Target, the putative archaeal ribosomal RNA large subunit methyltransferase H: MIRVVCVGRLKSEFALLQEEYLKRIRGLGKIEVIEVKQDKDILNHIKRGSTYVCDERGKELTSQEFSNLLKEDVNFVIGGPEGFSMDIPGERISFSKMTFSHQLFRIMLLEQIYRGLCILHNHPYPK

Starting binder, a nanobody of 113 residues: QVQLQESGGGLVQPGGSLRLSCAASGTILSEVAVGWYRQAPGKERELVASIEPVGYTYYAESVEGRFTISRDNVKNTLYLQMNSLKPEDTAMYYCRDFLNKSWGQGTQVTVSS

Computed backbone of the complex, before any changes:
């Protein structure tokens, strides 16, 4: 089971991209995206499995390393535009040292989840 | 409980055609990634073709242009249309539900003169 706990809602154009990636991911694995209004509510939605907090200063992962995180129950946490107002437990991970908007980053995370599931299933990443 | 039942295999001459079917129960094929694998004696199973819920398809290089994967969502059935068959296409063909990690029992395809 993959959980993505996010602060805030997507604008309509990003929500369409999220639904496209969720359809692709759900063909290969179980995923839930949970939107919370405040970062204090994140902990109420973290369940079984390892927790990873998305932070540009976290450990940078390759696609292969990221795919290994998906082998068991996992929680991914994305903060809002202001970041976190409290300490969220979990290992910090990063895709890049660059800073991205939280909306674009959510789409990037979903794409990496889909790619990671393709790796685990030995399913080709579609052209 | 997912059940996958392949049919449509048989003996065919080189250049011939076959259509494989995979009838599914306990899963909705339009909601999962599904595909066809094949296994020749003494070889590993290899992915031949797959189709995703959103309609994206994959074909192994060895069958591209000759095989077509399709799905009938009303009948909950996966198909593999195999044209221009070659002796190297001889194998047991298996249906796979990637999400539930389920296999069918297989259907034999033999291409021989």
């Amino acid at each position: 089971m993959i959980r993505v706990v996010c602060v805030g809602r997507l604008k309509s154009e990003f929500a369409l991209l999220q639904e496209e990636y969720l359809k692709r991911i759900r063909g290969l694995g179980k995923i839930e995206v949970i939107e919370v209004k405040q970062d204090k509510d994140i902990l109420n939605h973290i369940k079984r499995g390892s927790t990873y907090v998305c932070d540009e200063r976290g450990k940078e992962l390759t696609s292969q390393e990221f795919s290994n995180l998906l082998k068991e129950d996992v929680n991914f946490v994305i903060g809002g535009p202001e970041g976190f107002s409290m300490d969220i437990p979990g290992e910090r991970i990063s895709f890049s040292k660059m800073t991205f908007s939280h909306q674009l980053f959510r789409i990037m995370l979903l794409e990496q989840i889909y790619r990671g599931l393709c790796i685990l299933h030995n399913h080709p990443y579609p052209k | 409980q997912v059940q996958l039942q392949e049919s449509g295999g048989g003996l065919v001459q080189p250049g011939g055609s076959l259509r494989l079917s995979c009838a599914a129960s306990g899963t909705i094929l339009s909601e999962v990634a599904v595909g066809w694998y094949r296994q020749a004696p003494g070889k590993e199973r290899e992915l031949v073709a797959s189709i995703e819920p959103v309609g994206y398809t994959y074909y192994a290089e060895s069958v591209e242009g000759r095989f077509t994967i399709s799905r009938d969502n009303v009948k909950n059935t996966l198909y593999l249309q195999m044209n221009s068959l070659k002796p190297e296409d001889t194998a047991m063909y298996y249906c796979r539900d990637f999400l539930n990690k389920s296999w069918g029992q297989g259907t034999q395809v033999t291409v021989s003169s």

The site combines helical residues of the target, including Lys23, Arg24, Arg26, Gly27, Leu28, Tyr114 and His121, with Gly29 and the C-terminal loop from His123 to Lys127. In the starting design, the binder's CDR1 and CDR3 lie against the stretch from Gly27 to Gly29, and CDR3 also reaches His121 and His123. CDR2 spans from Lys23 and Arg24 to the C-terminal loop, where the binder's framework residue Leu47 touches Pro124.

All structures and outcomes here are predictions from computer models, and none has been checked by experiment. Each variant is built on and compared with the best design so far, called the template. Edits always refer to the binder, and numbering runs sequentially along each chain, without an antibody numbering scheme.

## Variant 1: L99K

Leu99, in the binder's CDR3, rests against the target's Leu28 and Gly29. With lysine in its place the design ranks better, and L99K enters the template.

Lys99 keeps those contacts, adds Gly27 and forms a hydrogen bond to the backbone of the target's Arg26, while the binder's Phe98 stops packing against His121. Backbone carbonyls near the end of a helix often lack partners. Lysine probably helps by offering one a donor while its carbon chain does the packing that leucine did.

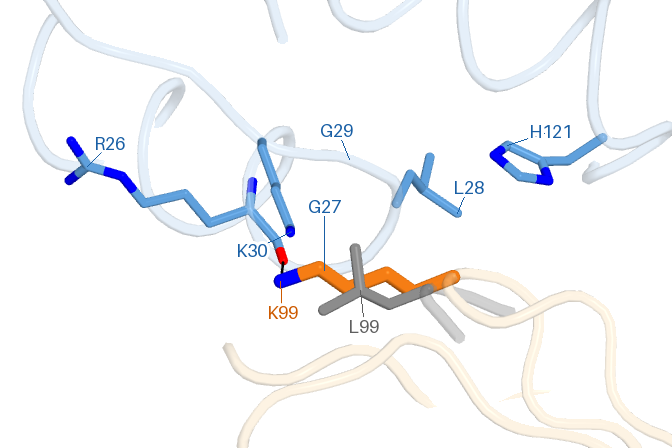
L99K beside target residues Arg26 to Lys30 and His121, with the old side chain in gray, the new one in orange and the target's residues in blue. Dashes in these pictures mark polar contacts in a single prediction; only those that persist from model to model count as bonds in the text.

## Variant 2: E52M

The binder's Glu52, in CDR2, hydrogen-bonds to the target's Tyr114 and lies against His123. Methionine here reduces predicted binding, so the glutamate stays.

The variant has no reliable pose from which to read new contacts. Methionine is about as long as glutamate but is uncharged and a poor hydrogen-bond acceptor, which suggests that this position needs polar chemistry more than bulk.

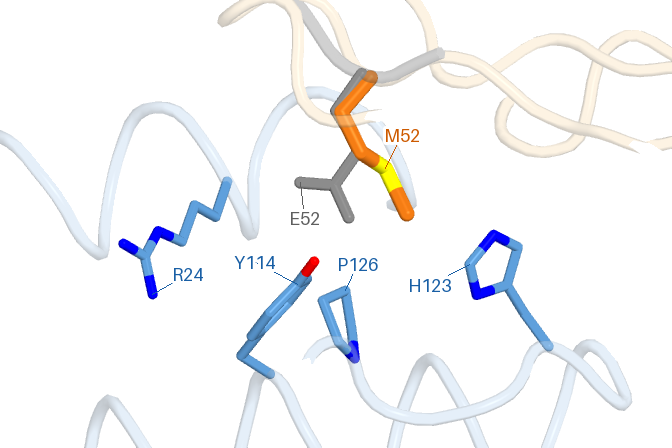
E52M with the target's Arg24, Tyr114, His123 and Pro126.

## Variant 3: Y58H

Tyr58 of the binder's CDR2 leans on the target's Pro124. When it becomes histidine, predicted binding is essentially unchanged, and the template keeps tyrosine.

His58 touches the same proline. Flat rings pack well against proline, and either ring seems sufficient here.

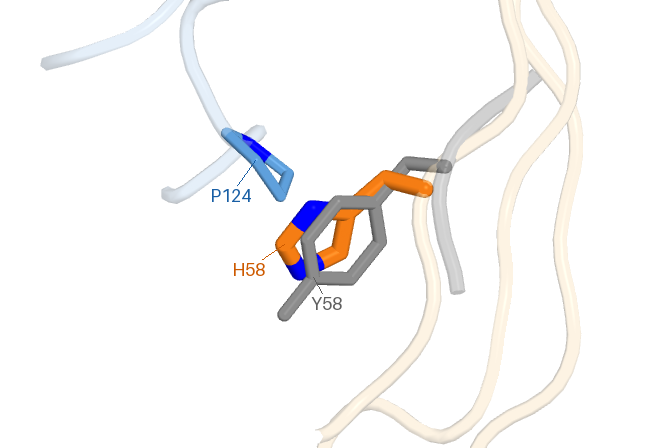
Y58H next to the target's Pro124.

## Variant 4: P53Q

The binder's Pro53, also in CDR2, sits against the target's Gly27. Changing it to glutamine makes the design rank far worse, and the edit is dropped.

The model cannot place this variant with confidence. Glycine lets a partner come very close to the helix backbone, which may leave little room for a long polar side chain. Losing proline could also loosen the loop.

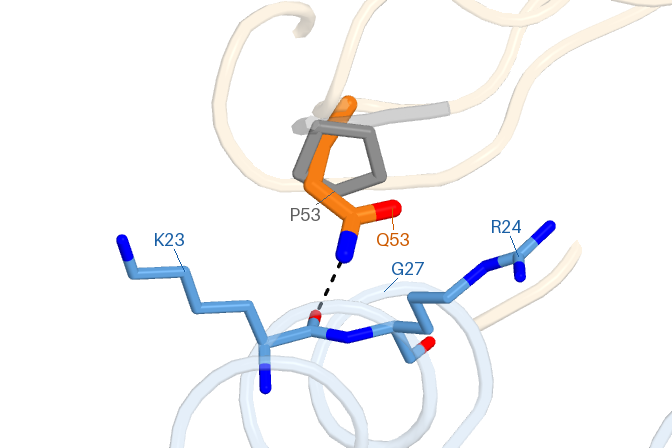
P53Q near the target's Lys23, Arg24 and Gly27.

## Variant 5: K99R

The binder's Lys99, which bonds to the backbone of the target's Arg26 and covers Gly27 to Gly29, is exchanged for arginine. Computed binding holds about level, and lysine remains.

Arg99 reproduces both the hydrogen bond and the packing. What appears to matter is a long side chain ending in a positively charged donor, which both residues supply.

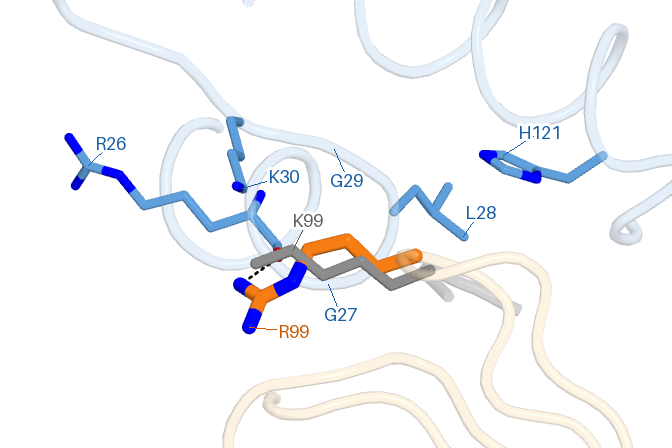
K99R alongside target residues Arg26 to Lys30 and His121.

## Variant 6: V32D, F98Q and K101I

In the binder's CDR1, Val32 only grazes the target's Gly27. In CDR3, Phe98 contacts the target's Leu28 and His123 and has a backbone hydrogen bond with His121, which the binder's Lys101 also touches. With aspartate, glutamine and isoleucine at these respective positions, computed binding goes down sharply. None of the edits is kept.

No dependable pose emerges. Putting a polar amide in place of a hydrophobic ring at 98 is a plausible cost, as is a new charge at 32, but the effects cannot be separated.

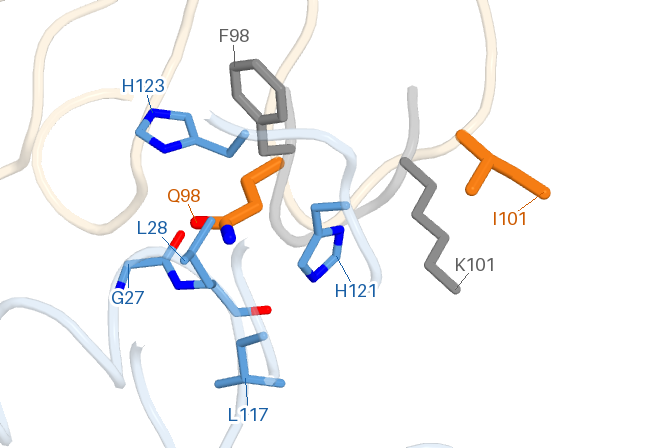
F98Q and K101I, with the variant laid onto the template's pose, near the target's Leu28, His121 and His123.

## Variant 7: Y56E, F98S and K99Y

The binder's Tyr56, in CDR2, has no consistent target contact in this template. Phe98 lies against the target's Leu28 and His123, and Lys99 bonds to the Arg26 backbone. Replacing them with glutamate, serine and tyrosine, respectively, gives a variant that ranks far worse and is set aside.

Its placement on the target is uncertain. Removing both the ring at 98 and the charged donor at 99 could undo much of CDR3's hold, though the new glutamate may also contribute.

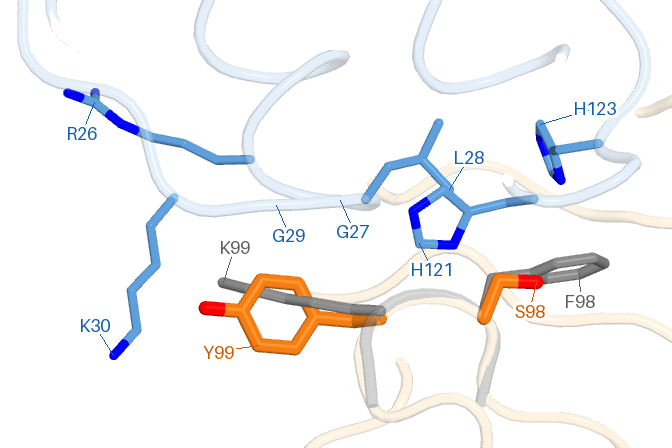
K99Y and F98S with target residues Arg26 to Lys30, His121 and His123.

## Variant 8: V54M, Y58V and K99F

The binder's Val54, in CDR2, touches the target's Lys23 and Arg24, Tyr58 touches Pro124, and Lys99 bonds to the Arg26 backbone. They become methionine, valine and phenylalanine. Predicted binding is greatly reduced, and the template stands.

Again the pose is too uncertain to interpret. Phenylalanine cannot make lysine's hydrogen bond, and valine offers the proline no ring, but no single edit can be blamed.

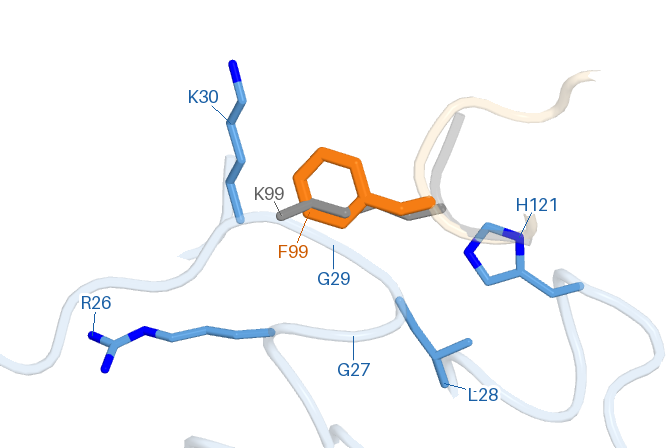
K99F beside target residues Arg26 to Lys30 and His121.

## Variant 9: V32E

The binder's Val32, with its faint contact to the target's Gly27, is changed to glutamate on its own. The design ranks much worse, so valine is retained.

There is no trustworthy pose, and so slight an original contact does not explain the loss. Valine may help shape CDR1, where neighbouring Ala33 makes a backbone-to-backbone hydrogen bond with the target's Gly27. An acidic side chain could disturb that arrangement, here and perhaps in variant 6.

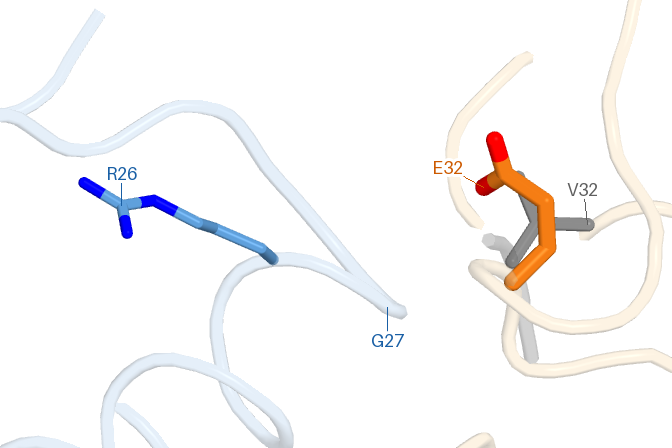
V32E near the target's Arg26 and Gly27.

## Variant 10: Y56F

This edit removes the hydroxyl from the binder's Tyr56, which has no persistent partner on the target in this template. Predicted binding is about the same, and tyrosine stays.

Phe56 settles against the target's Arg24 and Pro126, as tyrosine does in the starting design. These contacts bring no clear gain, and the hydroxyl seems dispensable in this setting.

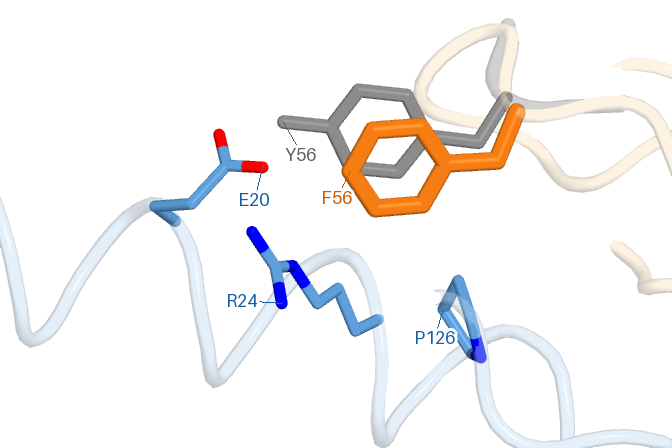
Y56F with the target's Glu20, Arg24 and Pro126.

## Variant 11: V54I

The binder's Val54 lies on the target's Lys23 and Arg24, and isoleucine lengthens it by one carbon. The variant ranks level with the template and is not adopted.

Ile54 keeps both contacts and reaches the target's Glu20. These neighbours are flexible and charged, so extra hydrophobic surface probably has little to gain among them.

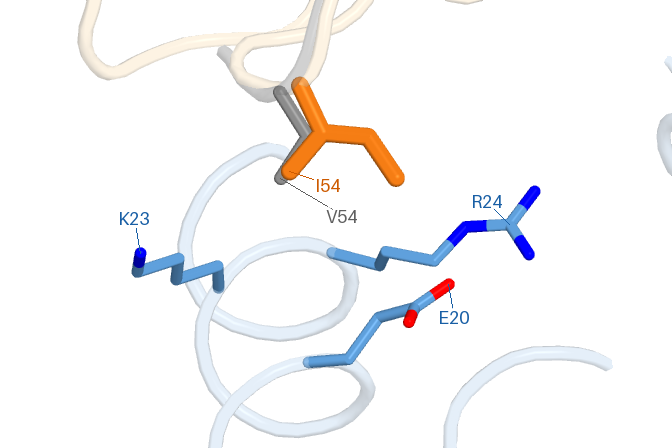
V54I against the target's Glu20, Lys23 and Arg24.

## Variant 12: S50Y

Ser50, in the binder's CDR2, hydrogen-bonds to the target's His123. With tyrosine here, computed binding goes down steeply, and the edit is discarded.

The model finds no convincing pose. Tyrosine also has a hydroxyl, but carries it much farther from the backbone. Its ring likely crowds a spot where serine fits closely against the histidine.

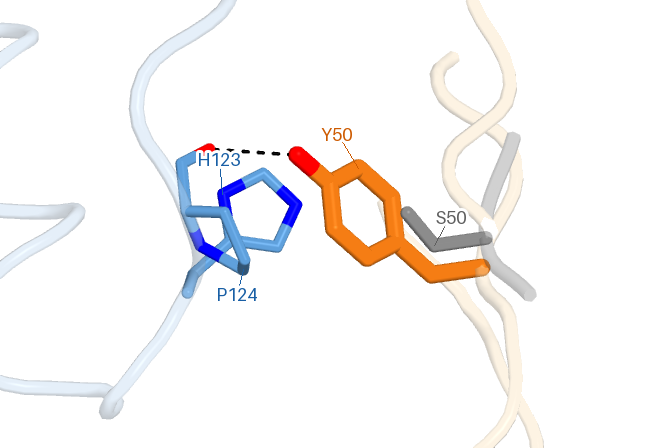
S50Y beside the target's His123 and Pro124.

## Variant 13: E52D

The binder's Glu52, bonded to the target's Tyr114 and touching His123, is shortened to aspartate. The modelled interface improves, and E52D joins L99K in the template.

Asp52 gives up those contacts and forms a salt bridge with the target's Arg24. The shorter side chain seems to place its charge better for the arginine, with less flexibility to lose on binding. Together with E52M, this points to a preference for an acid here.

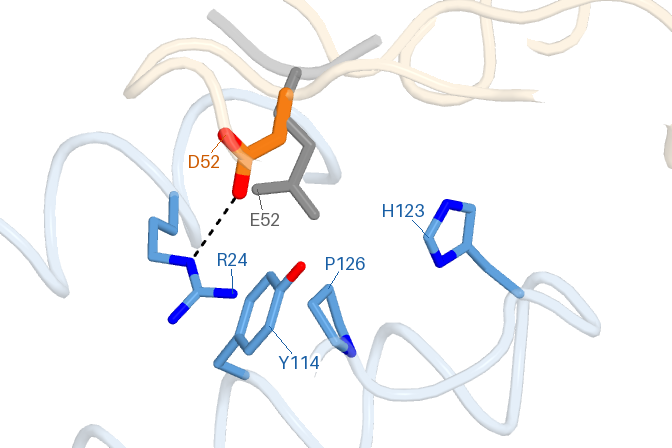
E52D among the target's Arg24, Tyr114, His123 and Pro126.

## Variant 14: A33L, V54A and F98L

The binder's Ala33 pairs its backbone with that of the target's Gly27 and touches Leu28. Val54 rests on Lys23 and Arg24, while Phe98 touches His123 and has a backbone hydrogen bond with His121. With leucine at 33 and 98 and alanine at 54, predicted binding is greatly improved. All three edits go into the template.

Leu33 preserves alanine's contacts and extends to the target's His123. Leu98 still touches His123 but lacks the bond with His121, and Ala54 touches only Arg24. Elsewhere in the binder, Leu47 gains His123, Asp52 now packs against and hydrogen-bonds to Tyr114, and Lys101 leaves His121.

A larger residue at 33 and a smaller one at 98 may fit together more snugly around the target's His123, and trimming 54 may let CDR2 settle. No edit is tested alone, so the credit belongs to the set.

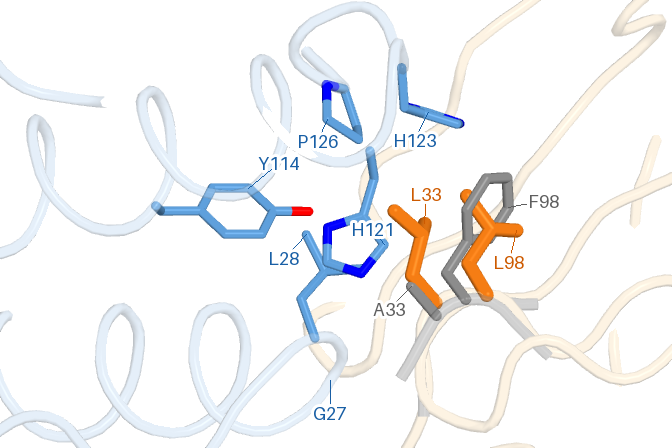
A33L and F98L with the target's Gly27, Leu28, Tyr114, His121, His123 and Pro126.

## Variant 15: V32G

The binder's Val32, still only brushing the target's Gly27, loses its side chain altogether. The modelled interface deteriorates, and the template keeps valine.

Gly32 makes the same marginal contact. The binder's Pro53 gains the target's Arg24 and Leu98 gains Leu28, while Lys99 no longer packs against Arg26. These shifts do not clearly explain the result. Since both glycine and glutamate do worse, valine probably serves to support the loop's shape.

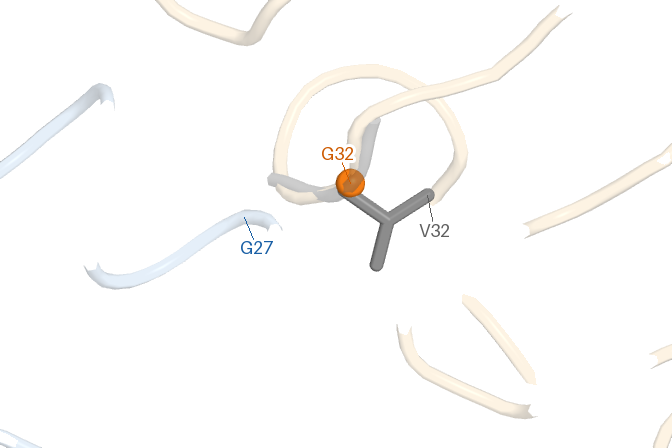
V32G next to the target's Gly27.

## Variant 16: L33Y

The binder's Leu33, backbone-bonded to the target's Gly27 and touching Leu28 and His123, is enlarged to tyrosine. This variant ranks far worse and is not carried forward.

Tyr33 keeps those contacts, reaches the target's Tyr114 and Pro126, and hydrogen-bonds to His123. The binder's Tyr58 gains His123 and Leu98 gains Leu28. However, Asp52 loses its packing against Tyr114 and Pro126, and Leu47 loses Pro124. The ring apparently takes space that Asp52 uses, so its added contacts may come at the expense of the surrounding fit.

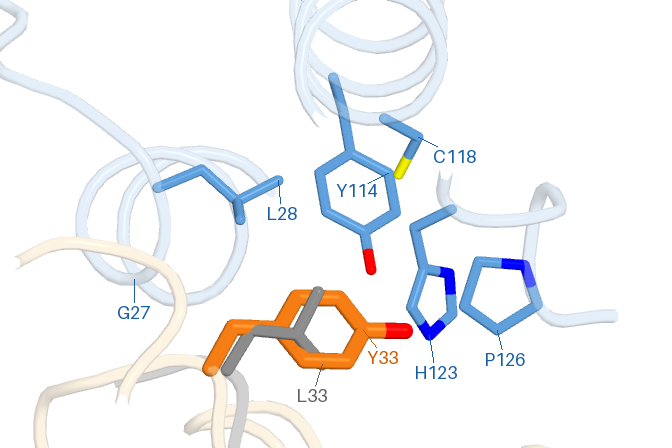
L33Y among the target's Gly27, Leu28, Tyr114, His123 and Pro126.

## The resulting design

The best design overall is variant 14, carrying A33L, E52D, V54A, F98L and L99K: QVQLQESGGGLVQPGGSLRLSCAASGTILSEVLVGWYRQAPGKERELVASIDPAGYTYYAESVEGRFTISRDNVKNTLYLQMNSLKPEDTAMYYCRDLKNKSWGQGTQVTVSS

It ranks far better than the starting design, and its interface is predicted with confidence. In this model the binder's Tyr56 hydrogen-bonds to the target's Glu20 and packs against Arg24, Pro126 and Lys127, while Thr57 makes a backbone-to-backbone hydrogen bond with Lys127.

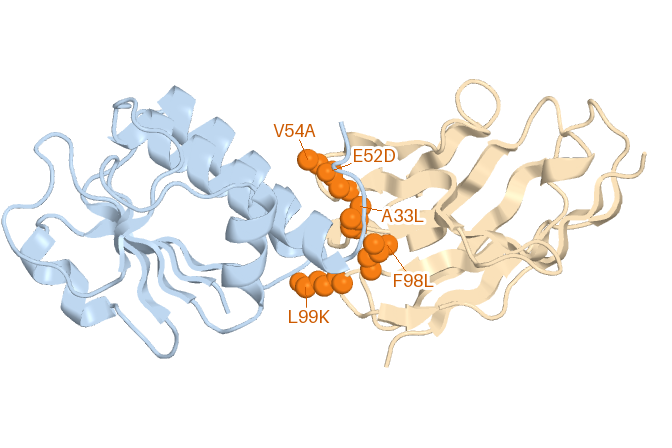
The whole final complex, with the target in pale blue, the binder in pale orange and the side chains that differ from the start as orange spheres.

## What the target wants

The predictions favor a binder that meets the end of the target's helix with hydrogen bonds: the backbone of position 33 to Gly27, and lysine or arginine at 99 to the backbone of Arg26. They favor a short acid at 52, paired with the target's Arg24 and Tyr114. Around the target's His123, the best arrangement has a small serine at 50 and leucines at 33, 47 and 98, although the leucines at 33 and 98 are supported only together with alanine at 54.

Valine at 32 and proline at 53 are worth keeping, probably for loop shape and close fit. There is more latitude at binder positions 54, 56 and 58, where conservative swaps leave predicted binding about the same.

The models argue against tyrosine at 33 or 50, methionine at 52, glutamine at 53, and glutamate or glycine at 32. Polar residues at 98 and aromatic ones at 99 are also suspect, though they appear only in combinations. Across the site, the predictions favor well-placed polar partners and side chains sized to the available space over simply adding contacts.